# Mutating a minibinder against PhoB

The target was the phosphate regulon transcriptional regulatory protein PhoB (SphR) from Euzebya, possibly a single domain of it.

Target sequence: MRVLVVDDEPDIRFIIGTSLQRWGYETAEATNAEEAYAICRDDPPDIMLLDVSMPGETGIELLDRLRADDLIPGPTALLSAAFPGQLAGVAADHGVVHLPKPFGLEDLEDLVADLASRVTG

Starting binder sequence: MSRRERREFRRILRRVLRRYLRLKRMAEREGFAELSESDQSFIVLMDEYLDIFPDDIELPADD

Predicted complex (target, then binder):
């Protein structure tokens, strides 16, 4: 089971990536939307954790572009500080879930296990 | 994990721990809510990281 972590902050990627590996997942990393898009196109993960608040192309803009190109790789979570109501509509429209910031590792672990349960293979 | 990968992991973790300790002291003095959203997210993740993986901070000095 391979999880793509898309976040521009190196310390956040390190903590999340290390924790995912300790929980038994393989990991891929992207530091921006362009890198994430290329991975989804060329080496798609099973699960994507997508930070919304990236400089340049946001996580929501990336998700829209992936959907338009039929490149959404699998179960996806949006990671955002935005109000849940604003993201609930976007999440529902794309079949994705939302994890509000700040979040802890226990909540992240439960979320990723739920996403993993939705992977069709 | 290769010897090079372990050294890189320890190097990064040491940097991350220094940031964590600095931000925890700042939060104690000024309040958690006064930190940026990025720093708040980092602290919450690191608090739980250290609770879940306490052995990481006791890594040997070298291999």
């Amino acid at each position: 089971m391979r999880v793509l972590v898309v976040d521009d902050e190196p310390d956040i990627r390190f903590i999340i990536g290390t924790s995912l590996q300790r929980w038994g997942y393989e990991t891929a990393e992207a530091t921006n939307a362009e890198e994430a898009y290329a991975i989804c196109r060329d080496d798609p993960p099973d699960i994507m954790l997508l930070d919304v608040s990236m400089p340049g192309e946001t996580g929501i803009e990336l998700l829209d572009r992936l959907r338009a190109d039929d490149l959404i790789p699998g179960p996806t979570a949006l990671l955002s500080a935005a109000f849940p109501g604003q993201l609930a509509g976007v999440a529902a429209d794309h079949g994705v879930v939302h994890l509000p910031k700040p979040f802890g590792l226990e909540d992240l672990e439960d979320l990723v296990a739920d996403l993993a349960s939705r992977v069709t293979g | 994990m290769s010897r090079r990968e372990r050294r890189e992991f320890r190097r990064i973790l040491r940097r991350v721990l220094r940031r964590y300790l600095r931000l925890k002291r700042m939060a104690e003095r000024e309040g958690f809510a006064e930190l940026s959203e990025s720093d708040q997210s980092f602290i919450v993740l690191m608090d739980e990281y250290l609770d879940i993986f306490p052995d990481d901070i006791e890594l040997p000095a070298d291999d």

All structures and effects on binding described here came from computer prediction, not from laboratory measurement.

## Mutant 1: Ser41Trp, Phe42Ala, Phe53Asp

The binder received tryptophan in place of Ser41 and alanine in place of Phe42, both in its second helix, and aspartate in place of Phe53 in the following loop. On the target, Ser41 had grazed Ile12, Lys101 and Pro102, Phe42 had covered Asp11, Ile12 and Ile15, and Phe53 had rested on Ser19 and Arg22.

Predicted affinity fell sharply, and the starting design remained the parent. Trp41 made broad contact, including a hydrogen bond to the target's Phe103 backbone, but the binder's Leu45 lost that same residue. Ala42 scarcely reached the target, and Asp53 had no stable partner. Crowding by tryptophan or lost packing could have been responsible.

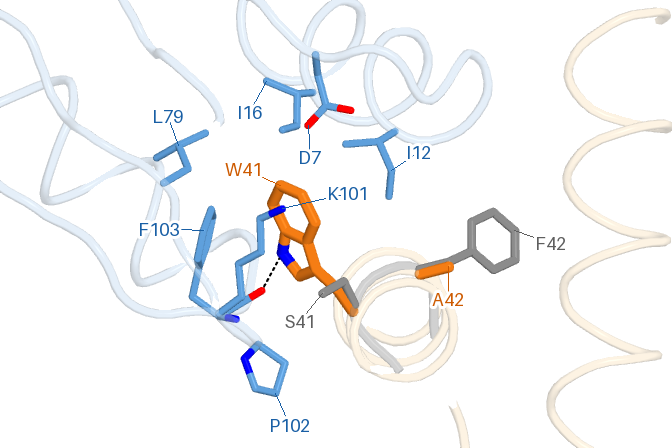
Ser41Trp and Phe42Ala near target Ile12, Ile16 and Lys101 to Phe103, with old side chains gray, new ones orange and target residues blue. These views use one predicted model apiece and draw its polar contacts as dashes; the text goes by what most predictions agree on, which may be fewer bonds.

## Mutant 2: Phe42Leu, Met46Lys, Ile52Arg

The second helix took leucine in place of Phe42, lysine in place of Met46 and arginine in place of Ile52. Phe42 and Met46 had shared the target's Ile15, while Ile52 had touched its Leu105.

This mutant was expected to be a much weaker binder and was dropped. Leu42 and Lys46 kept the old contacts, and Arg52 exchanged packing for a salt bridge with target Glu109. Placing charges beside nonpolar surface may have cost more than the bridge returned.

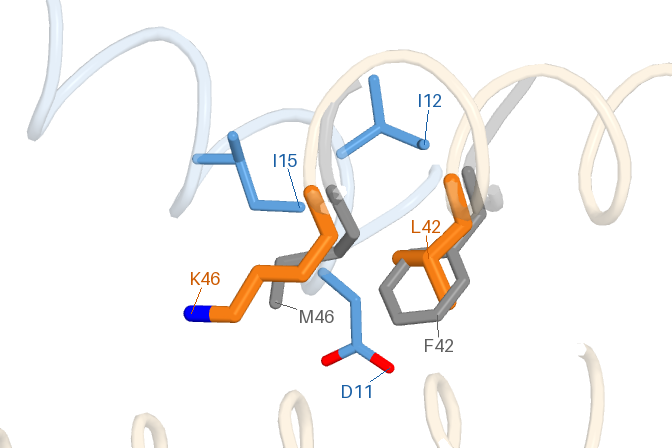
Phe42Leu and Met46Lys beside target Asp11, Ile12 and Ile15.

## Mutant 3: Val16Ile, Glu48Asp, Ile52Met

This mutant had isoleucine in place of Val16 in the first helix, with aspartate in place of Glu48 and methionine in place of Ile52 in the second. Val16 had touched target Asp11 and Phe14, and Ile52 target Leu105. Glu48 had hydrogen-bonded to the backbone of target Leu105 and Glu106, close to the latter's negative charge.

Predicted affinity rose, and all three mutations passed into the new parent. Ile16 kept the same partners. The shorter Asp48 preserved the hydrogen bonds without the close approach of like charges, while flexible Met52 added target Trp23 and Glu106. Less repulsion and wider packing were both plausible reasons, though neither was isolated.

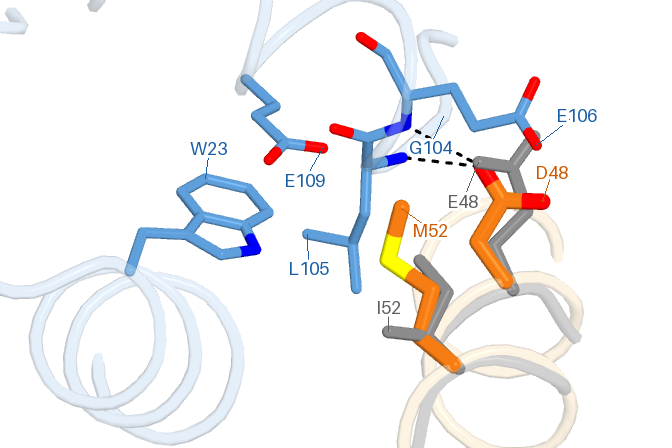
Glu48Asp and Ile52Met with target Trp23, Gly104, Leu105, Glu106 and Glu109.

## Mutant 4: Glu34Ala

Alanine was put in place of Glu34, a binder loop residue with no lasting target contact.

Predicted affinity was essentially unchanged, so the parent stayed. Ala34 also made no contact, and although the binder's Glu37 slipped off target Ala81, that loss seemed unimportant.

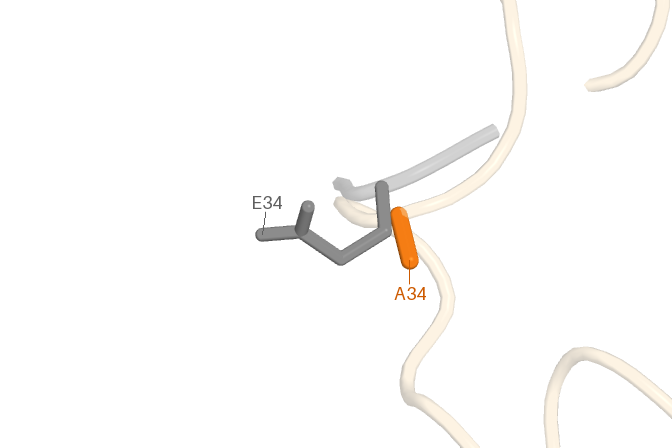
Glu34Ala, with no target residue near enough to draw.

## Mutant 5: Ile16Arg, Glu37Tyr, Met46Phe

The mutations were arginine in place of Ile16, tyrosine in place of Glu37 and phenylalanine in place of Met46. On the target, Ile16 had touched Asp11 and Phe14, and Met46 had touched Ile15. Glu37, in the binder's second helix, had lain against target Ala81 and paired with Lys101.

By the model, the mutant was far less likely to bind, and it was discarded. Arg16 formed a salt bridge with target Asp11, but the binder's Arg15 lost its own, suggesting that one bridge merely replaced another. Phe46 kept its contact, Tyr37 gave up the Lys101 pairing, and binder Asp48 lost its bond to target Glu106. These polar losses may have added up.

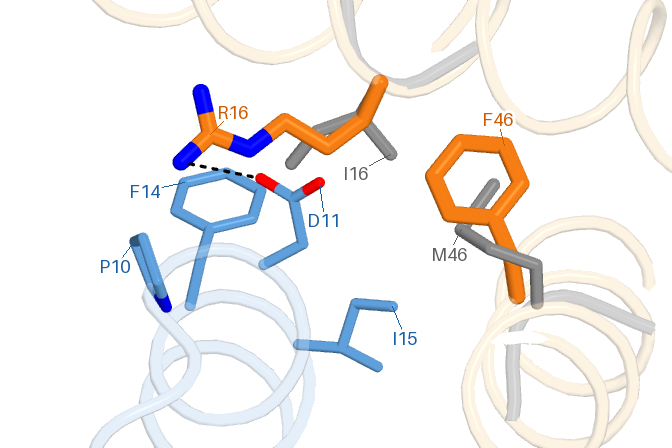
Ile16Arg and Met46Phe near target Pro10, Asp11, Phe14 and Ile15.

## Mutant 6: Phe9Ser, Val44Tyr, Asp48Val

Here the binder carried serine in place of Phe9, tyrosine in place of Val44 and valine in place of Asp48. Phe9, in the first helix, had covered target Phe14 and Thr18. Val44 and Asp48 had held the target loop running from Pro102 into Leu105.

A much weaker binder was expected, and the parent was retained. Ser9 only brushed target Phe14, Tyr44 lost target Phe103, and Val48 had no polar side chain to bond with the backbone. Any of these could have contributed.

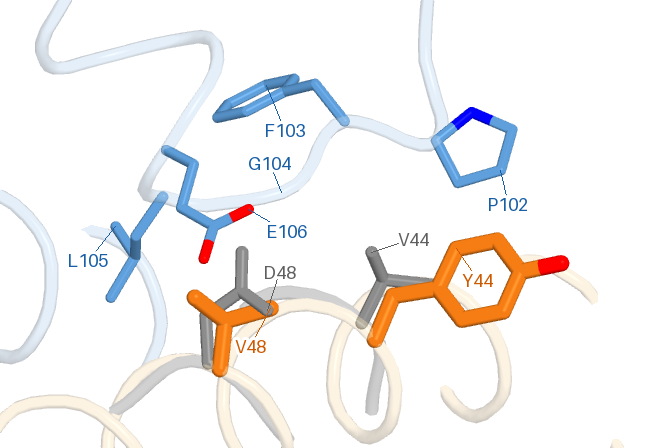
Asp48Val and Val44Tyr along target Pro102 to Glu106.

## Mutant 7: Phe53Gln

The binder received glutamine in place of Phe53, whose ring had lain against target Ser19, Arg22 and Trp23.

Predicted affinity fell, and the mutation was not kept. Gln53 made only glancing contact with Arg22, while binder Tyr49 and Met52 lost target Thr18 and Trp23, respectively. The ring probably both covered this patch and steadied its neighbours.

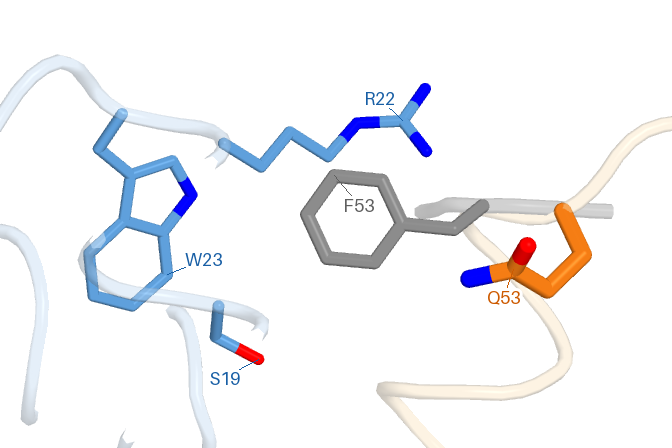
Phe53Gln facing target Ser19, Arg22 and Trp23.

## Mutant 8: Leu13Ile, Met46Phe, Phe53Tyr

This mutant combined isoleucine in place of Leu13, phenylalanine in place of Met46 and tyrosine in place of Phe53. On the target, Leu13 had skimmed Phe14, Met46 had met Ile15, and Phe53 had covered the patch around Arg22.

By the model, it was about as likely to bind as the parent, which stayed. Ile13 settled against target Phe14 and Phe46 kept Ile15. Tyr53 packed on Arg22 and hydrogen-bonded to Trp23, consistent with a preference for an aromatic ring here. Phe46 now looked an unlikely sole cause of the drop in mutant 5.

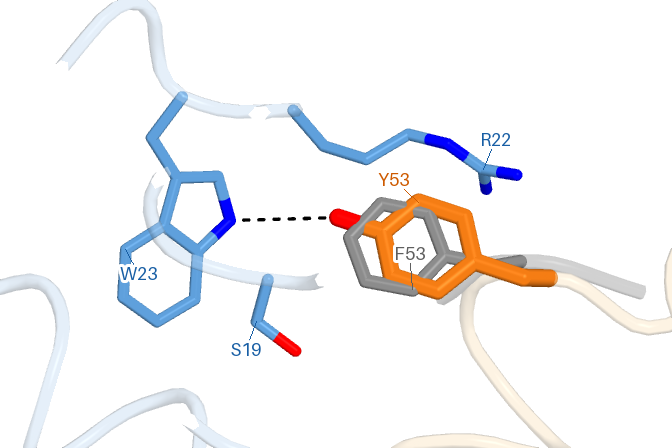
Phe53Tyr beside target Ser19, Arg22 and Trp23.

## Mutant 9: Phe9Tyr, Leu45Trp, Asp56Ser

The binder took tyrosine in place of Phe9, tryptophan in place of Leu45 and serine in place of Asp56. Phe9 had touched target Phe14 and Thr18, and Leu45 had nestled among target Ile12, Ile15, Ile16, Phe103 and Leu105. Asp56, in the third helix, had paired with target Arg22.

Predicted affinity fell steeply, so the parent stood. Trp45 bonded to the target's Phe103 backbone but lost Ile15 and Ile16, and binder Val44 came away from the target loop. Tyr9 lost target Thr18, while binder Asp55 took over the bridge that Ser56 could not make. Tryptophan may have been too bulky for the hydrophobic centre, although it was not tested alone.

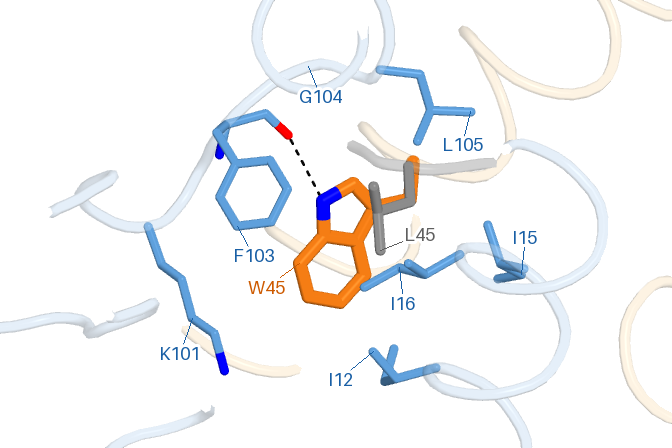
Leu45Trp among target Ile12, Ile15, Ile16, Lys101 and Phe103 to Leu105.

## Mutant 10: Phe9Leu, Ile16Val, Arg19Ala

The first helix received leucine in place of Phe9, valine in place of Ile16 and alanine in place of Arg19. Phe9 and Ile16 had shared target Phe14, and Arg19 had formed a salt bridge with target Asp11.

The model made this mutant far less likely to bind, and it was set aside. Ala19 could not sustain the bridge, Leu9 missed target Thr18, and Val16 shifted from target Asp11 to Ile15. Losing charge pairing and aromatic coverage together probably loosened this helix's hold.

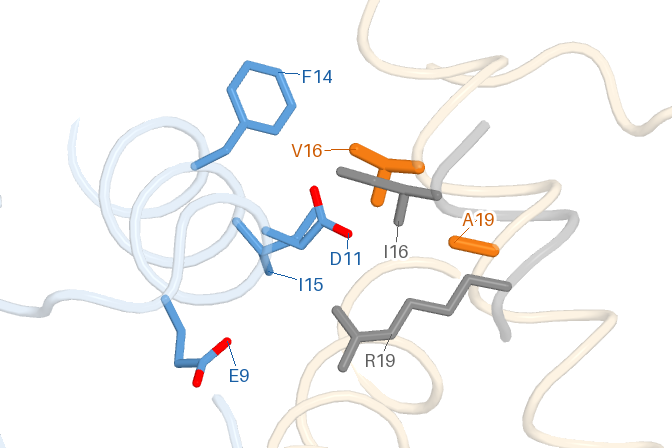
Ile16Val and Arg19Ala near target Glu9, Asp11, Phe14 and Ile15.

## Mutant 11: Ile43Val

Valine went in place of Ile43, which sat in the binder's second helix without a steady target partner.

Predicted affinity held level, and the parent was unchanged. Val43 likewise stayed off the target, which presumably explained the indifference.

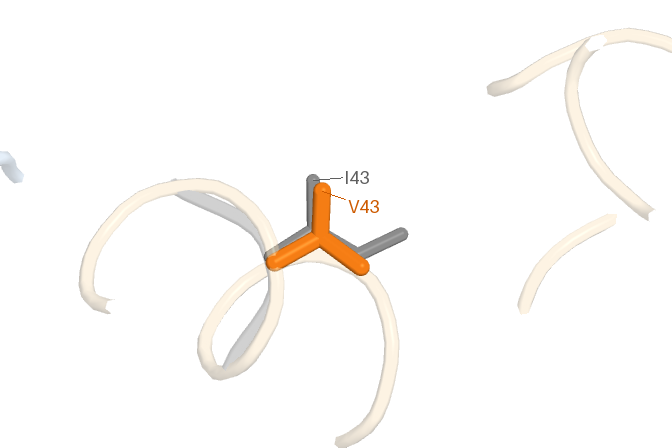
Ile43Val, with no target residue close enough to show.

## Mutant 12: Phe42Val

The binder carried valine in place of Phe42, which had packed against target Asp11, Ile12 and Ile15.

The mutant was expected to be a stronger binder and became the parent. Val42 only grazed target Ile12. Binder Ile16 gained target Ile15, but Leu45 and Tyr49 each lost some packing, so the contacts did not explain the gain. The alanine and leucine tried here earlier had come with other mutations and could not establish a size rule.

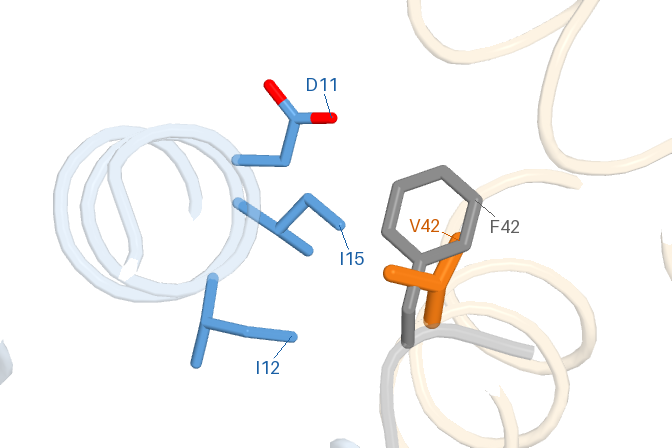
Phe42Val opposite target Asp11, Ile12 and Ile15.

## Mutant 13: Ile12Thr, Glu37Asp, Leu50Val

The binder took threonine in place of Ile12, aspartate in place of Glu37 and valine in place of Leu50. Its Ile12 had touched target Phe14, Glu37 had reached target Ala81 and Lys101, and Leu50 had lacked a stable partner.

Predicted affinity barely moved, and the parent was kept. Thr12 still touched Phe14, and Val50 remained off the interface. The shorter Asp37 lost the salt bridge to Lys101, which therefore appeared dispensable.

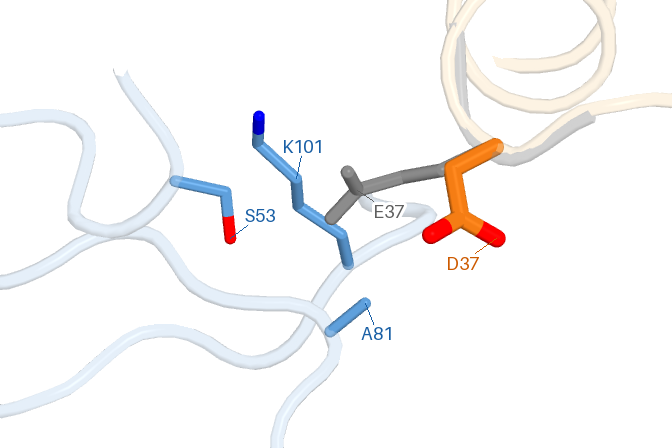
Glu37Asp near target Ser53, Ala81 and Lys101.

## Mutant 14: Ile12Thr, Val44Ala, Ala61Val

This binder had threonine in place of Ile12, alanine in place of Val44 and valine in place of Ala61. The first had touched target Phe14, the second target Pro102 and Phe103, and the third, in the tail, nothing consistently.

It was expected to bind about as well as the parent and was not adopted. Thr12 kept its contact and Val61 made none. Ala44 only skimmed the target loop, while binder Leu45 regained target Ile16. Close packing at position 44 thus seemed optional.

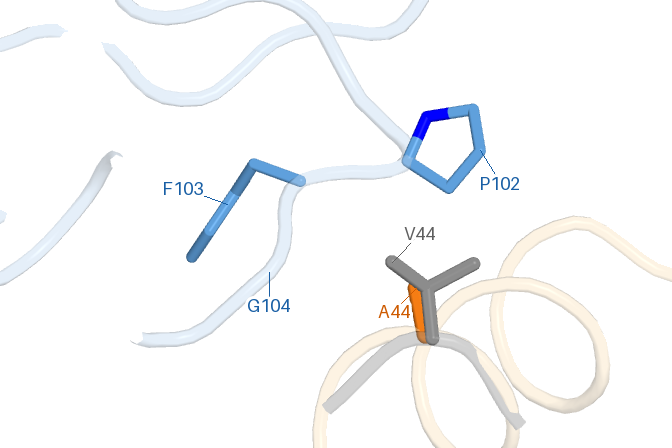
Val44Ala beside target Pro102, Phe103 and Gly104.

## Mutant 15: Tyr49Phe

Phenylalanine stood in place of Tyr49, a second-helix residue lying against target Thr18 and Leu105.

Predicted affinity stayed about the same, as did the choice of parent. Phe49 kept both contacts, suggesting that the hydroxyl added little.

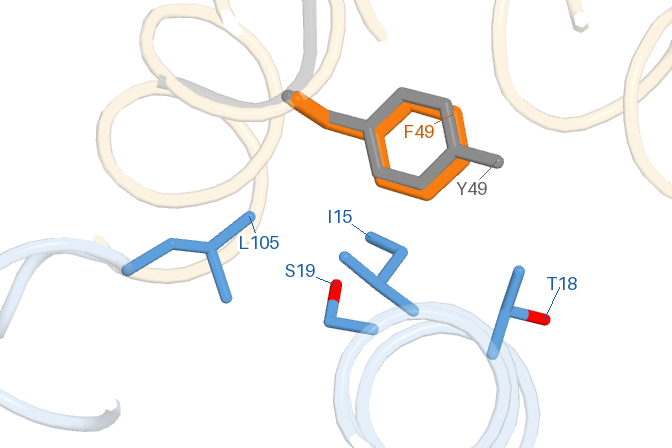
Tyr49Phe with target Ile15, Thr18, Ser19 and Leu105.

## Mutant 16: Ile16Val

The binder received valine in place of Ile16, which had touched target Asp11, Phe14 and Ile15.

By the model, binding was about equally likely, and Ile16 was retained. Val16 lost Phe14 at no evident cost. This pointed to positions 48 and 52 for the gain in mutant 3, and to positions 9 and 19 for the drop in mutant 10, although the parent had since changed.

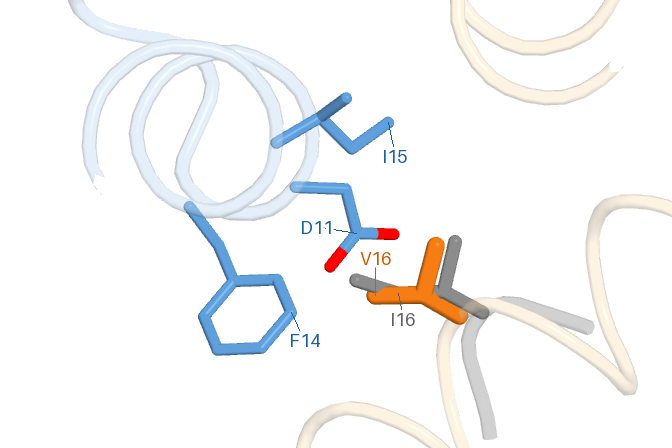
Ile16Val near target Asp11, Phe14 and Ile15.

## Mutant 17: Ile12Thr, Glu28Ala, Tyr49Phe

The binder combined threonine in place of Ile12, alanine in place of Glu28 and phenylalanine in place of Tyr49. Its Ile12 had touched target Phe14, and Tyr49 target Thr18 and Leu105. Glu28, in the first helix, had made no steady contact.

Predicted affinity was again little changed, and the parent remained. Thr12 held its contact, Ala28 made none, and Phe49 added target Ile15. Mutations that preserved the existing packing appeared to be tolerated together.

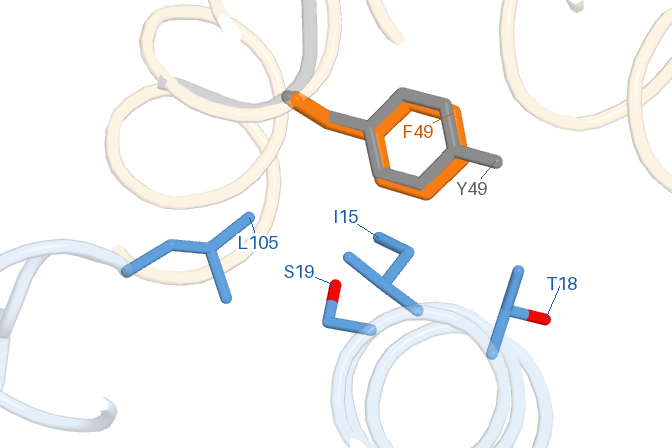
Tyr49Phe against target Ile15, Thr18, Ser19 and Leu105.

## The resulting design and the target's preferences

The best design was mutant 12, carrying Val16Ile, Phe42Val, Glu48Asp and Ile52Met. It was expected to be a stronger binder than the starting design, and its interface was predicted with confidence.

Final binder sequence: MSRRERREFRRILRRILRRYLRLKRMAEREGFAELSESDQSVIVLMDDYLDMFPDDIELPADD

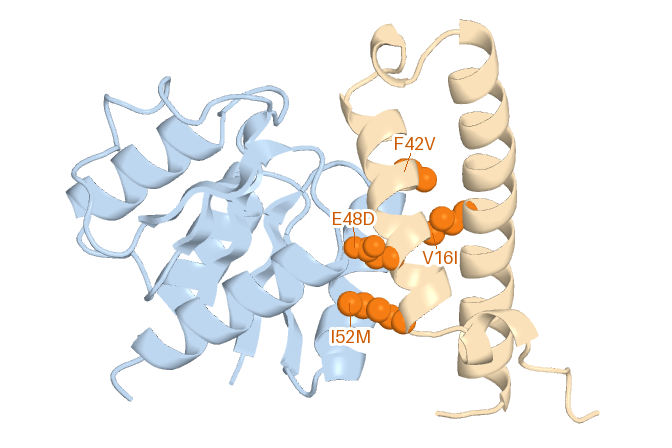
The whole final complex, with the target pale blue, the binder pale orange and side chains that differ from the start as orange spheres.

The predictions favored a hydrophobic centre, with binder Leu45 among target Ile12, Ile15, Phe103 and Leu105, flanked by Met46 and a ring at position 49. They preferred valine to phenylalanine at position 42, and an aromatic residue to glutamine at 53, beside target Arg22 and Trp23. These two preferences rested on single mutations.

Combined mutations gave more tentative support to a short acidic residue at binder position 48, bonding to the target's Leu105 and Glu106 backbone, and to methionine at 52. They also favored keeping binder Phe9 on target Phe14 and Thr18, and Arg19 opposite the acidic Glu9 and Asp11. Binder Arg15 and Asp56 completed the charge pairing with target Asp11 and Arg22.

The model tolerated smaller side chains at binder positions 12, 16, 37 and 44. It disfavored combinations that put bulky rings at 41, 44 or 45, or positive charges at 16, 46 or 52, even when these made a new hydrogen bond or salt bridge.